Mutating a minibinder against a Bacillus cereus group RNase H protein

A methionine surrounded by isoleucines marks a helix near the start of the target, an RNase H type-1 domain-containing protein from the Bacillus cereus group.

Target sequence, possibly a single domain: MFRYSIREIMIRKIKNMYICHCDASYNESEKTGSMGLVVFDRDNQVCLKQSKKLGQNIVTSLHAELLALNESLLVLKSMNMKDVLVNIDQRGIVNKINESKYLKSKHKEVYKPIMDEITYNLQSLEAELAWVHRNKNKIADKLSR

Starting minibinder, 63 residues: SEERFWRLMRRLLDEDEYEMARRQYRANPDVWRYFAGILRRLLSSGDYDDDFDTDELMRELDR

A model of the two together, with the target as the first chain:
């Protein structure tokens, strides 16, 4: 059975990785939100920019962040994009998802199914979720406004 | 640690591959965690065609 060397496997992952940034904006008075998404290809060139409305009845900024993240993953799946590093500037979401835990909140029943879907979609994409400082997330932030 | 991960990658990759990887991900300080996770899973599974001392590599990665 053919197998690759460690070198070949690692360099293939390094060369084929897309870098995605996403962010949300939340309008508390209207209970609405929007998402911004930018993806860099293997040559560090922008290959996708998207802005999208998240709908109504969004109850917190954290709810908007979760919806934006999940919607971004669905966009990536629709493009059959694999091996993606997904960056957001919300450390709490990153920590809880990566630890297989849930956000502690009176809104946990709203957050939990979205977090489960995010986990499923990350696994389907073979993606990794990471935190970035907000000054490194400015393009996605602008797209979300 | 990030320093130990990249030291290990310098051992595993050709010089030009190593330099390309460092350049490509310079703006993403946490990306090493993603690749370290991949490498750890690979070393644990043994799904590769190499004669490396896997236990030595795993110790370096986890230190």
């Amino acid at each position: 059975m053919f197998r690759y060397s460690i070198r070949e496997i690692m360099i293939r992952k390094i060369k084929n990785m897309y870098i995605c940034h996403c962010d949300a904006s939340y309008n508390e008075s209207e209970k609405t939100g929007s998402m911004g998404l930018v993806v860099f290809d293997r040559d560090n060139q922008v290959c996708l920019k998207q802005s999208k409305k998240l709908g109504q009845n969004i109850v917190t900024s954290l709810h908007a962040e979760l919806l934006a993240l999940n919607e971004s993953l669905l966009v990536l799946k629709s493009m059959n994009m694999k091996d993606v590093l997904v960056n957001i500037d919300q450390r709490g979401i990153v920590n809880k998802i990566n630890e297989s835990k849930y956000l502690k909140s009176k809104h946990k029943e709203v957050y939990k199914p979205i977090m489960d879907e995010i986990t499923y979609n990350l696994q389907s994409l073979e993606a990794e979720l990471a935190w970035v400082h907000r000054n490194k997330n400015k393009i996605a932030d602008k797209l979300s406004r | 640690s990030e320093e130990r991960f990249w030291r290990l990658m310098r051992r595993l990759l050709d010089e030009d591959e190593y330099e390309m990887a460092r350049r490509q991900y310079r703006a993403n300080p946490d990306v090493w965690r993603y690749f370290a996770g991949i490498l750890r899973r690979l070393l644990s599974s043994g799904d590769y065609d190499d004669d490396f001392d896997t236990d030595e590599l795993m110790r370096e990665l986890d230190r």

All structures and binding effects here come from modelling, and none is an experimental result. Each mutant is made from the baseline, the best design so far. Mutations are always in the binder, and the residues they contact belong to the target.

(1) Q: Leu13 rests against target Arg7, Leu39 against Met10, and Asp50 against Ser5 and Ile6, with a hydrogen bond to the Ile6 backbone. What does L13E/L39A/D50S do?

A: It is predicted to destabilize the complex greatly, and no reliable binding arrangement emerges. Losing two leucines probably strips nonpolar cover from the target helix.

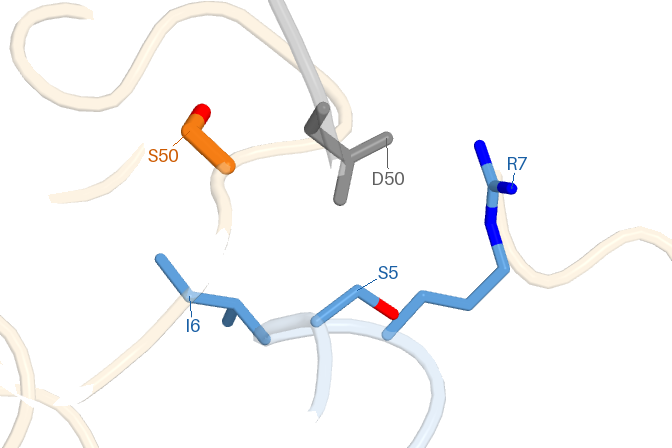
D50S beside target Ser5, Ile6 and Arg7, with the old side chain gray, the new one orange and target residues blue. The close-ups each come from a single predicted structure, whose polar contacts are dashed; the text goes by what most predictions agree on, which may be fewer bonds.

(2) Q: Glu17 forms a salt bridge with target Arg7 and touches Ile11, Leu39 meets Met10, and Leu42 covers Ile6 and Ile9. How does E17L/L39V/L42N fare?

A: Destabilization is predicted, with the binder's placement uncertain. Removing a charge pair and putting a polar amide against isoleucines are both plausible costs.

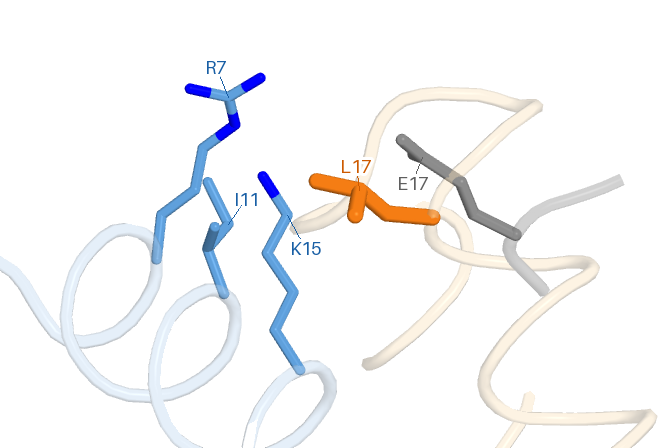
E17L with target Arg7, Ile11 and Lys15.

(3) Q: Tyr34 touches target Met17 and Glu128, Phe35 touches Lys13, Ile14 and Met17, and Asp50 meets Ser5 and Ile6. What follows from Y34F/F35K/D50E?

A: The predicted complex is much less stable, and its contacts cannot be trusted. Placing lysine's charge in a largely nonpolar patch is a likely cause.

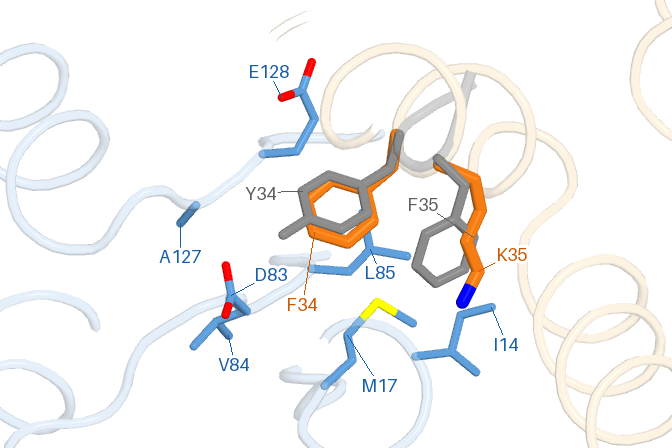
Y34F/F35K near target Ile14, Met17, Leu85 and Glu128.

(4) Q: Leu12 touches target Ile6, while Tyr25 contacts Ile14, Met17 and Ile19 and hydrogen-bonds to the Ile14 backbone. Asp49 meets Arg3 and pairs backbones with Tyr4. What about L12M/Y25I/D49S?

A: Predicted stability is about the same, so the starting design remains the baseline. Met12 keeps Ile6, Ile25 touches only Ile14, and Ser49 keeps the backbone pairing while adding a bond to Tyr4. Gains and losses may cancel.

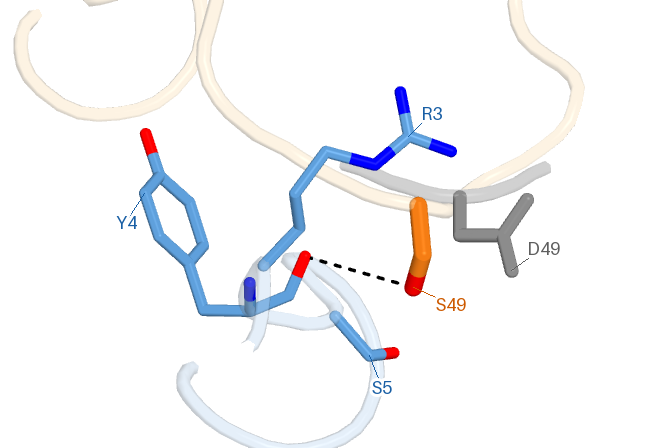
D49S alongside target Arg3, Tyr4 and Ser5.

(5) Q: Ala21 and Tyr25 both contact target Ile14, Leu42 covers Ile6 and Ile9, and Asp47 forms a salt bridge with Arg3. What is the effect of A21E/Y25F/L42A/D47Q?

A: These mutations are predicted to destabilize the complex sharply, leaving no dependable pose. Glu21 may crowd target Ile14 with a charge, while Ala42 may be too short to cover the isoleucines.

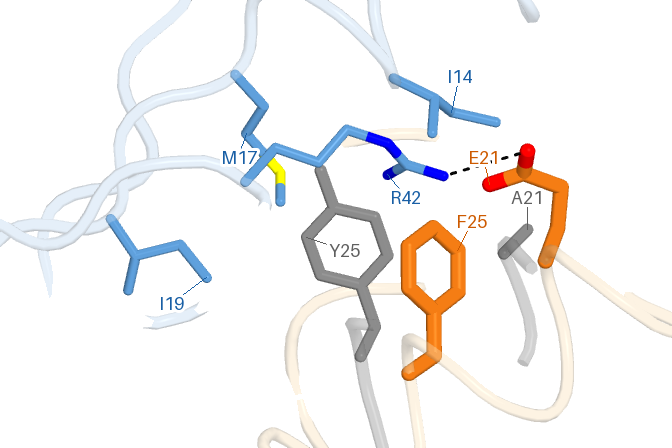
A21E/Y25F near target Ile14, Met17, Ile19 and Arg42.

(6) Q: Gln24 hydrogen-bonds to the backbone of target Arg42, Asp30 grazes Trp131, and Phe35 lies against Lys13, Ile14 and Met17. What does Q24R/D30S/F35L do?

A: It is predicted to stabilize the complex and becomes the baseline. Arg24 hydrogen-bonds to Asn44 and the backbones of Ile14, Met17 and Asp41. Ser30 bonds to Asn87 and Leu35 meets Met10 and Ile14, while binder Tyr25 gives up Ile14 and Met17. Arginine's reach and multiple donors probably suit this cluster of backbone carbonyls, though its contribution is not isolated.

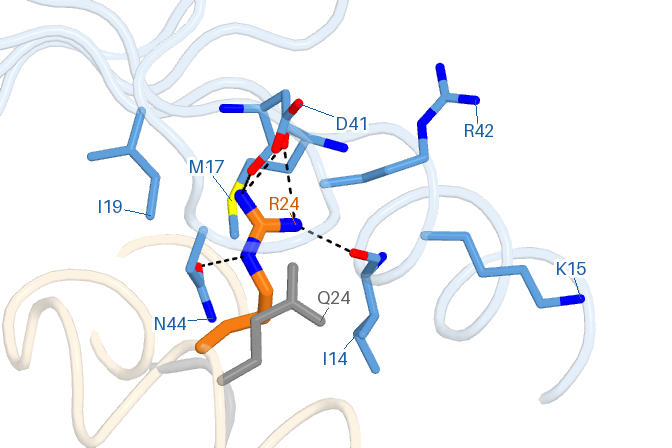
Q24R among target Ile14, Met17, Asp41, Arg42 and Asn44.

(7) Q: Met9 contacts target Met10, Tyr34 spans Met17, Leu85 and Glu128, and Tyr48 meets Ile6. How does M9I/Y34K/Y48V compare?

A: A large destabilization is predicted. Ile9 hardly reaches Met10, but Lys34 and Val48 keep the same partners, so the contacts explain little. Poorer cover of Met10 or the loss of aromatic surface may matter.

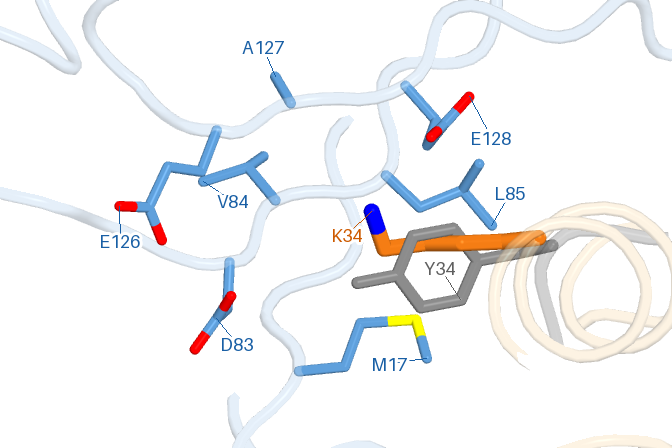
Y34K with target Met17, Leu85 and Glu128.

(8) Q: Leu12 skims target Ile6 and Arg7, Glu17 pairs with Arg7, and Leu35 sits against Met10 and Ile14. What happens with L12I/E17D/L35N?

A: The mutant is predicted to destabilize the complex severely and cannot be placed with confidence. Asn35 probably suits its nonpolar neighbours poorly, and the shorter Asp17 may struggle to reach Arg7.

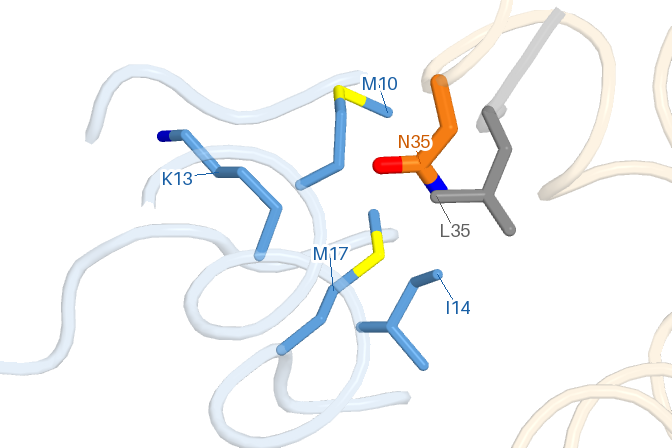
L35N facing target Met10, Lys13, Ile14 and Met17.

(9) Q: Arg23 brushes target Asn44, Asp49 meets Arg3 and Tyr4, and Asp50 touches Ser5 and bonds to the Ile6 backbone. What comes of R23Q/D49E/D50T?

A: Modelled stability hardly moves, and the baseline stays. Gln23 has no lasting contact and Thr50 simply touches Ile6. Glu49 bonds through its backbone to both Tyr4 and Ile6, perhaps replacing the bond that Asp50 supplied.

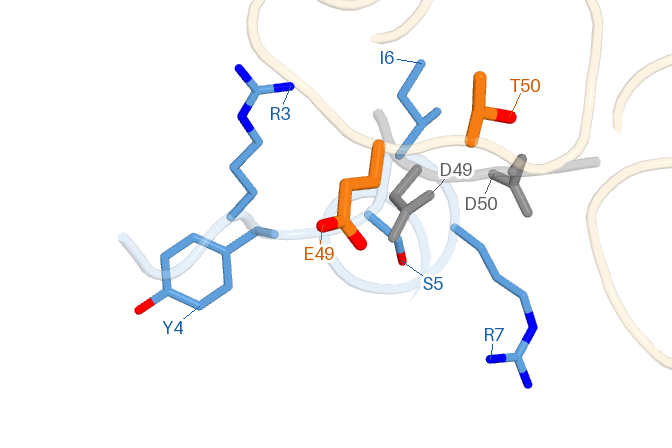
D49E/D50T along target Arg3 through Arg7.

(10) Q: Arg24 bonds to target Ile14, Met17, Asp41 and Asn44, Tyr34 spans Met17, Leu85 and Glu128, and Arg41 forms a salt bridge with Glu128. What does R24E/Y34N/R41H do?

A: It is predicted to destabilize the complex heavily, with no trustworthy pose. Glutamate cannot donate hydrogen bonds to carbonyls, which probably compounds the loss of a ring and a salt bridge.

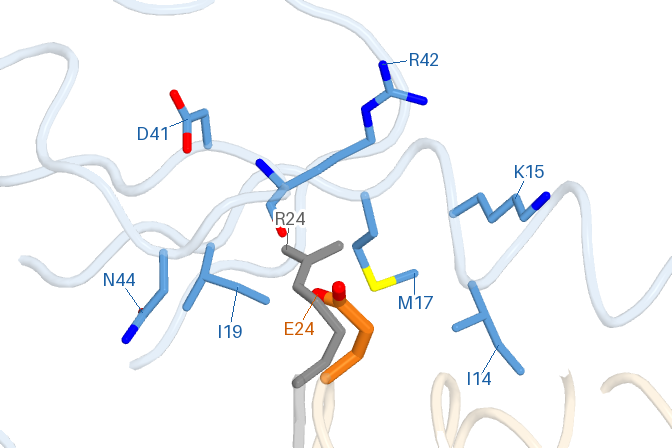
R24E near target Ile14, Met17, Asp41 and Asn44.

(11) Q: Asp14 grazes target Arg7, Met20 lies on Ile14 and Lys15, Ile38 touches Lys13, and Asp49 meets Arg3 and Tyr4. How does D14R/M20Y/I38F/D49T fare?

A: Stabilization is predicted, and all four mutations carry forward. Phe38 spans Ile9, Met10 and Lys13, Tyr20 adds a bond to the Arg42 backbone, and Thr49 adds one to the Ser5 backbone. Arg14 lies against the like-charged target Arg7, so broader packing may outweigh some repulsion.

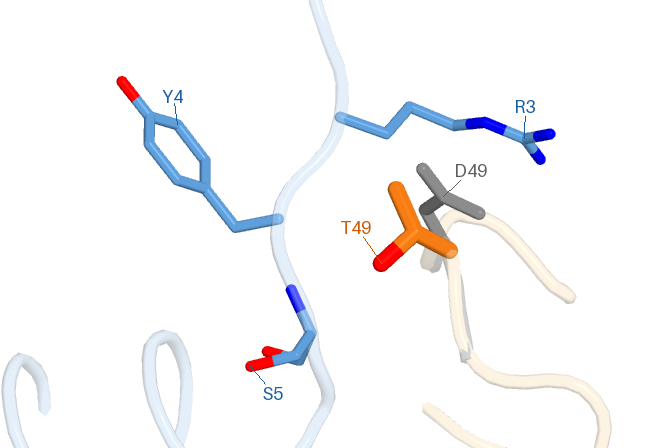
D49T beside target Arg3, Tyr4 and Ser5.

(12) Q: Arg14 touches target Arg7, Arg24 holds its backbone bonds, and Asn28 touches Ile19 and hydrogen-bonds to His21. What about R14W/R24Y/N28K?

A: The complex is predicted to be far less stable, and its geometry is unresolved. Tyrosine's lone hydroxyl probably cannot replace arginine's network, though the other mutations may contribute.

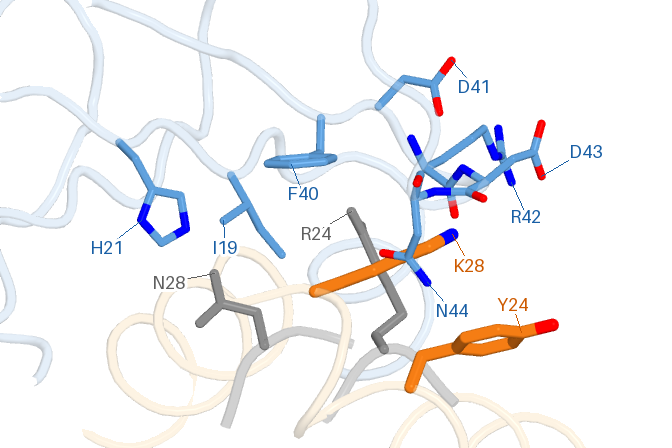
R24Y/N28K, overlaid on the baseline pose, near target Ile19, His21, Asp41 and Asn44.

(13) Q: Tyr20 lies on target Ile14 and Lys15 and bonds to Arg42, Asn28 bonds to His21, and Thr49 bonds to Tyr4 and Ser5. What is the effect of Y20F/N28A/T49D?

A: This mutant is predicted to stabilize the complex and takes over as baseline. Phe20 keeps Ile14 and Lys15, Ala28 touches Ile19, and Asp49 keeps the Tyr4 backbone pairing. The bonds to Arg42, His21 and Ser5 disappear, so the contacts offer no clear explanation. Such bonds may barely repay the cost of displacing water.

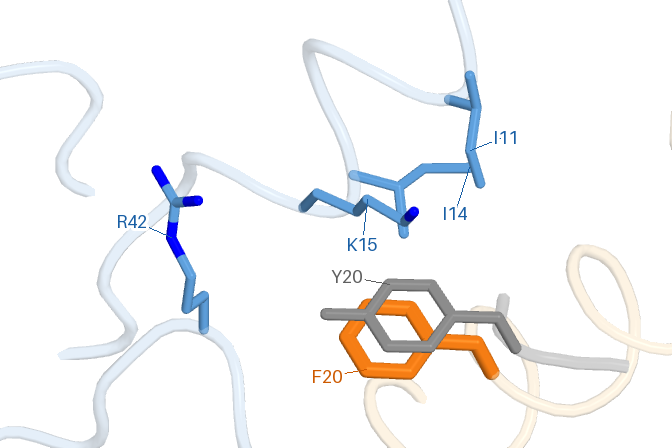
Y20F with target Ile11, Ile14, Lys15 and Arg42.

(14) Q: Phe20 contacts target Ile14 and Lys15, Leu42 covers Ile6 and Ile9, Asp49 meets Arg3 and Tyr4, and Phe52 skims Ile6. What follows from F20Y/L42Q/D49H/F52L?

A: Strong destabilization is predicted. Tyr20 keeps its neighbours, His49 adds a bond to the Ser5 backbone and Leu52 reaches Ile6, but Gln42 loses Ile6. A polar residue on this nonpolar face may cost more than the new contacts return.

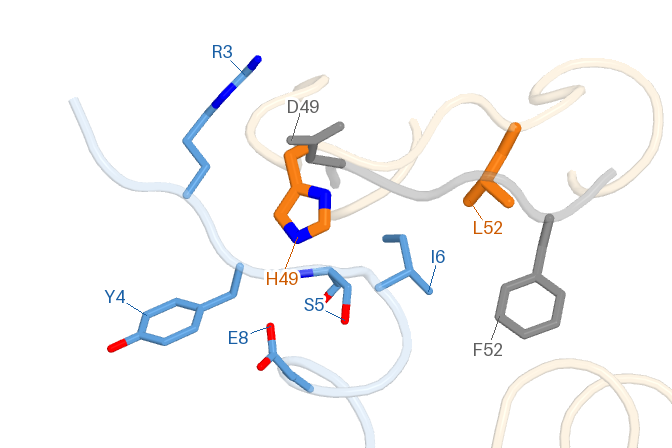
D49H/F52L near target Arg3, Tyr4, Ser5 and Ile6.

(15) Q: Leu13 touches target Arg7, Arg24 links Ile14, Met17, Asp41 and Asn44, and Leu57 brushes Ile6. How does L13I/R24A/L57R compare?

A: It is predicted to destabilize the complex greatly. Ile13 adds Ile11, Arg57 makes no stable contact, and Ala24 only grazes Arg42 and Asn44. Binder Tyr25 regains its bond to Ile14, apparently too little to replace the arginine's network.

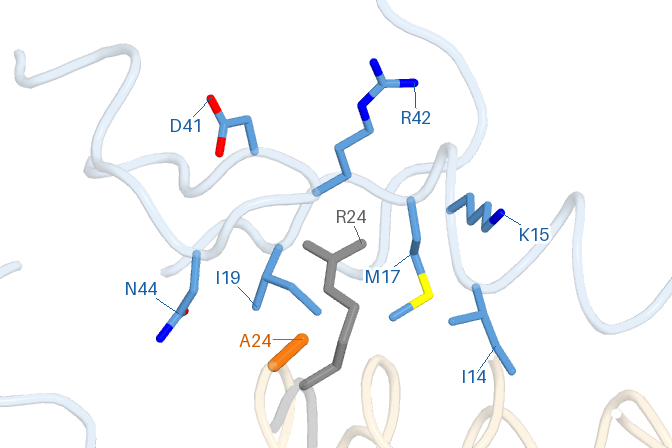
R24A among target Ile14, Met17, Asp41, Arg42 and Asn44.

(16) Q: Gly37 and Leu61 have no consistent target contact, and Tyr48 rests on target Ile6. What happens with G37R/Y48V/L61V?

A: Predicted stability is essentially unchanged, and the baseline is kept. Arg37 gains a salt bridge with Glu128, Val48 still touches Ile6, and Val61 finds no partner. Valine seems tolerable at position 48, which points toward M9I or Y34K as the trouble in mutant 7.

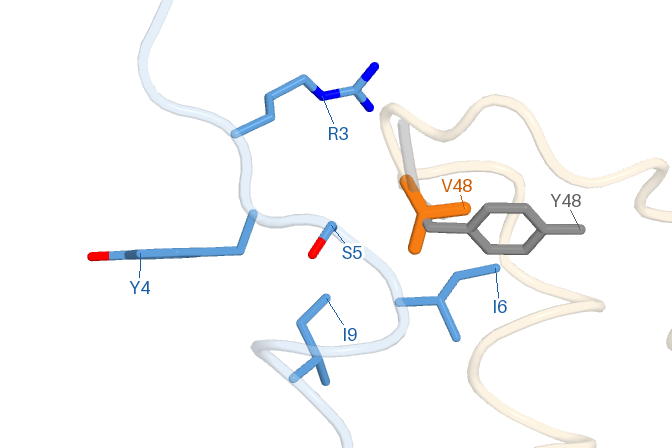
Y48V beside target Arg3, Ile6 and Ile9.

(17) Q: Glu17 pairs with target Arg7, Phe20 and Leu35 share Ile14, and Phe38 spans Ile9, Met10 and Lys13. What does E17V/F20L/L35F/F38Y do?

A: The complex is predicted to be strongly destabilized. Leu20 and Tyr38 keep their partners, Phe35 adds Met17, and Val17 touches Ile11 and Ile14 but cannot form the salt bridge. That loss is a plausible cause, as is binder Met9 leaving target Met10.

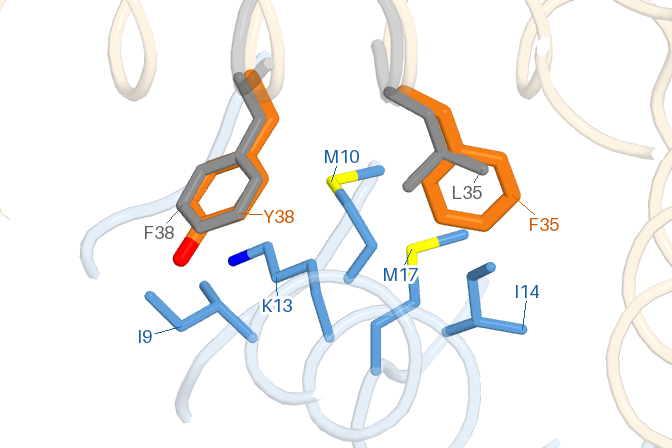
L35F/F38Y against target Ile9, Met10, Lys13, Ile14 and Met17.

(18) Q: Glu17 contacts target Arg7 and Ile11, Phe38 covers Ile9, Met10 and Lys13, and Arg41 now only skims Glu128. How does E17Y/F38M/R41M fare?

A: These mutations are predicted to destabilize the complex sharply. Tyr17 keeps only Ile11, Met38 loses Ile9, and Met41 has no lasting contact. The missing salt bridge is again a suspect, along with thinner packing at position 38.

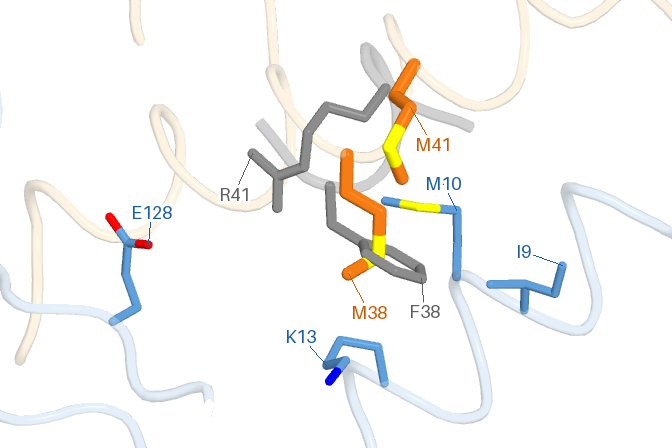
F38M/R41M with target Ile9, Met10, Lys13 and Glu128.

(19) Q: Leu12 touches target Ile6, Arg14 lies against Arg7, Arg23 brushes Asn44, and Asp50 meets Ser5 and Ile6. What comes of L12P/R14L/R23F/D50G?

A: A large destabilization is predicted, without a reliable pose. Proline may disrupt the binder's first helix, and glycine may loosen the loop beside target Ser5.

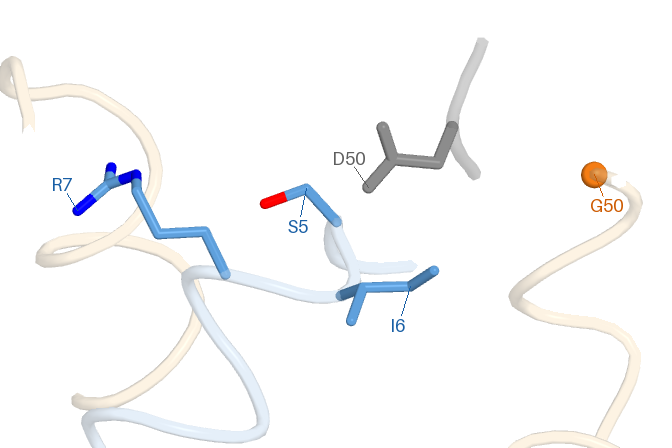
D50G, overlaid on the baseline pose, beside target Ser5, Ile6 and Arg7.

The best design is mutant 13, whose complex is predicted to be far more stable than the starting one. It carries D14R/M20F/Q24R/N28A/D30S/F35L/I38F, with position 49 back to aspartate.

Final sequence: SEERFWRLMRRLLREDEYEFARRRYRAAPSVWRYLAGFLRRLLSSGDYDDDFDTDELMRELDR

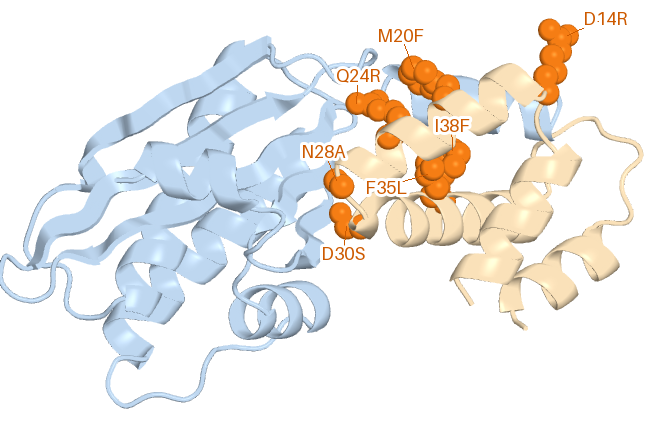
The final complex, with the target pale blue, the binder pale orange and side chains that differ from the start as orange spheres.

Because every mutant combines mutations, preferences at single positions are inferences. The predictions favor nonpolar cover for target Ile6, Ile9, Met10 and Ile14, supplied by binder Met9, Phe20, Ala21, Leu35, Phe38, Leu39 and Leu42, with Tyr34 lying across target Met17 and Leu85. They also favor arginine at binder position 24 to bond with the target backbone, glutamate at 17 to pair with target Arg7, and a loop whose backbone at 49 meets target Tyr4, which several side chains allow. They disfavor replacing Arg24 or Glu17, removing the ring at 34, shortening Leu39, or putting polar side chains at 21, 35 or 42.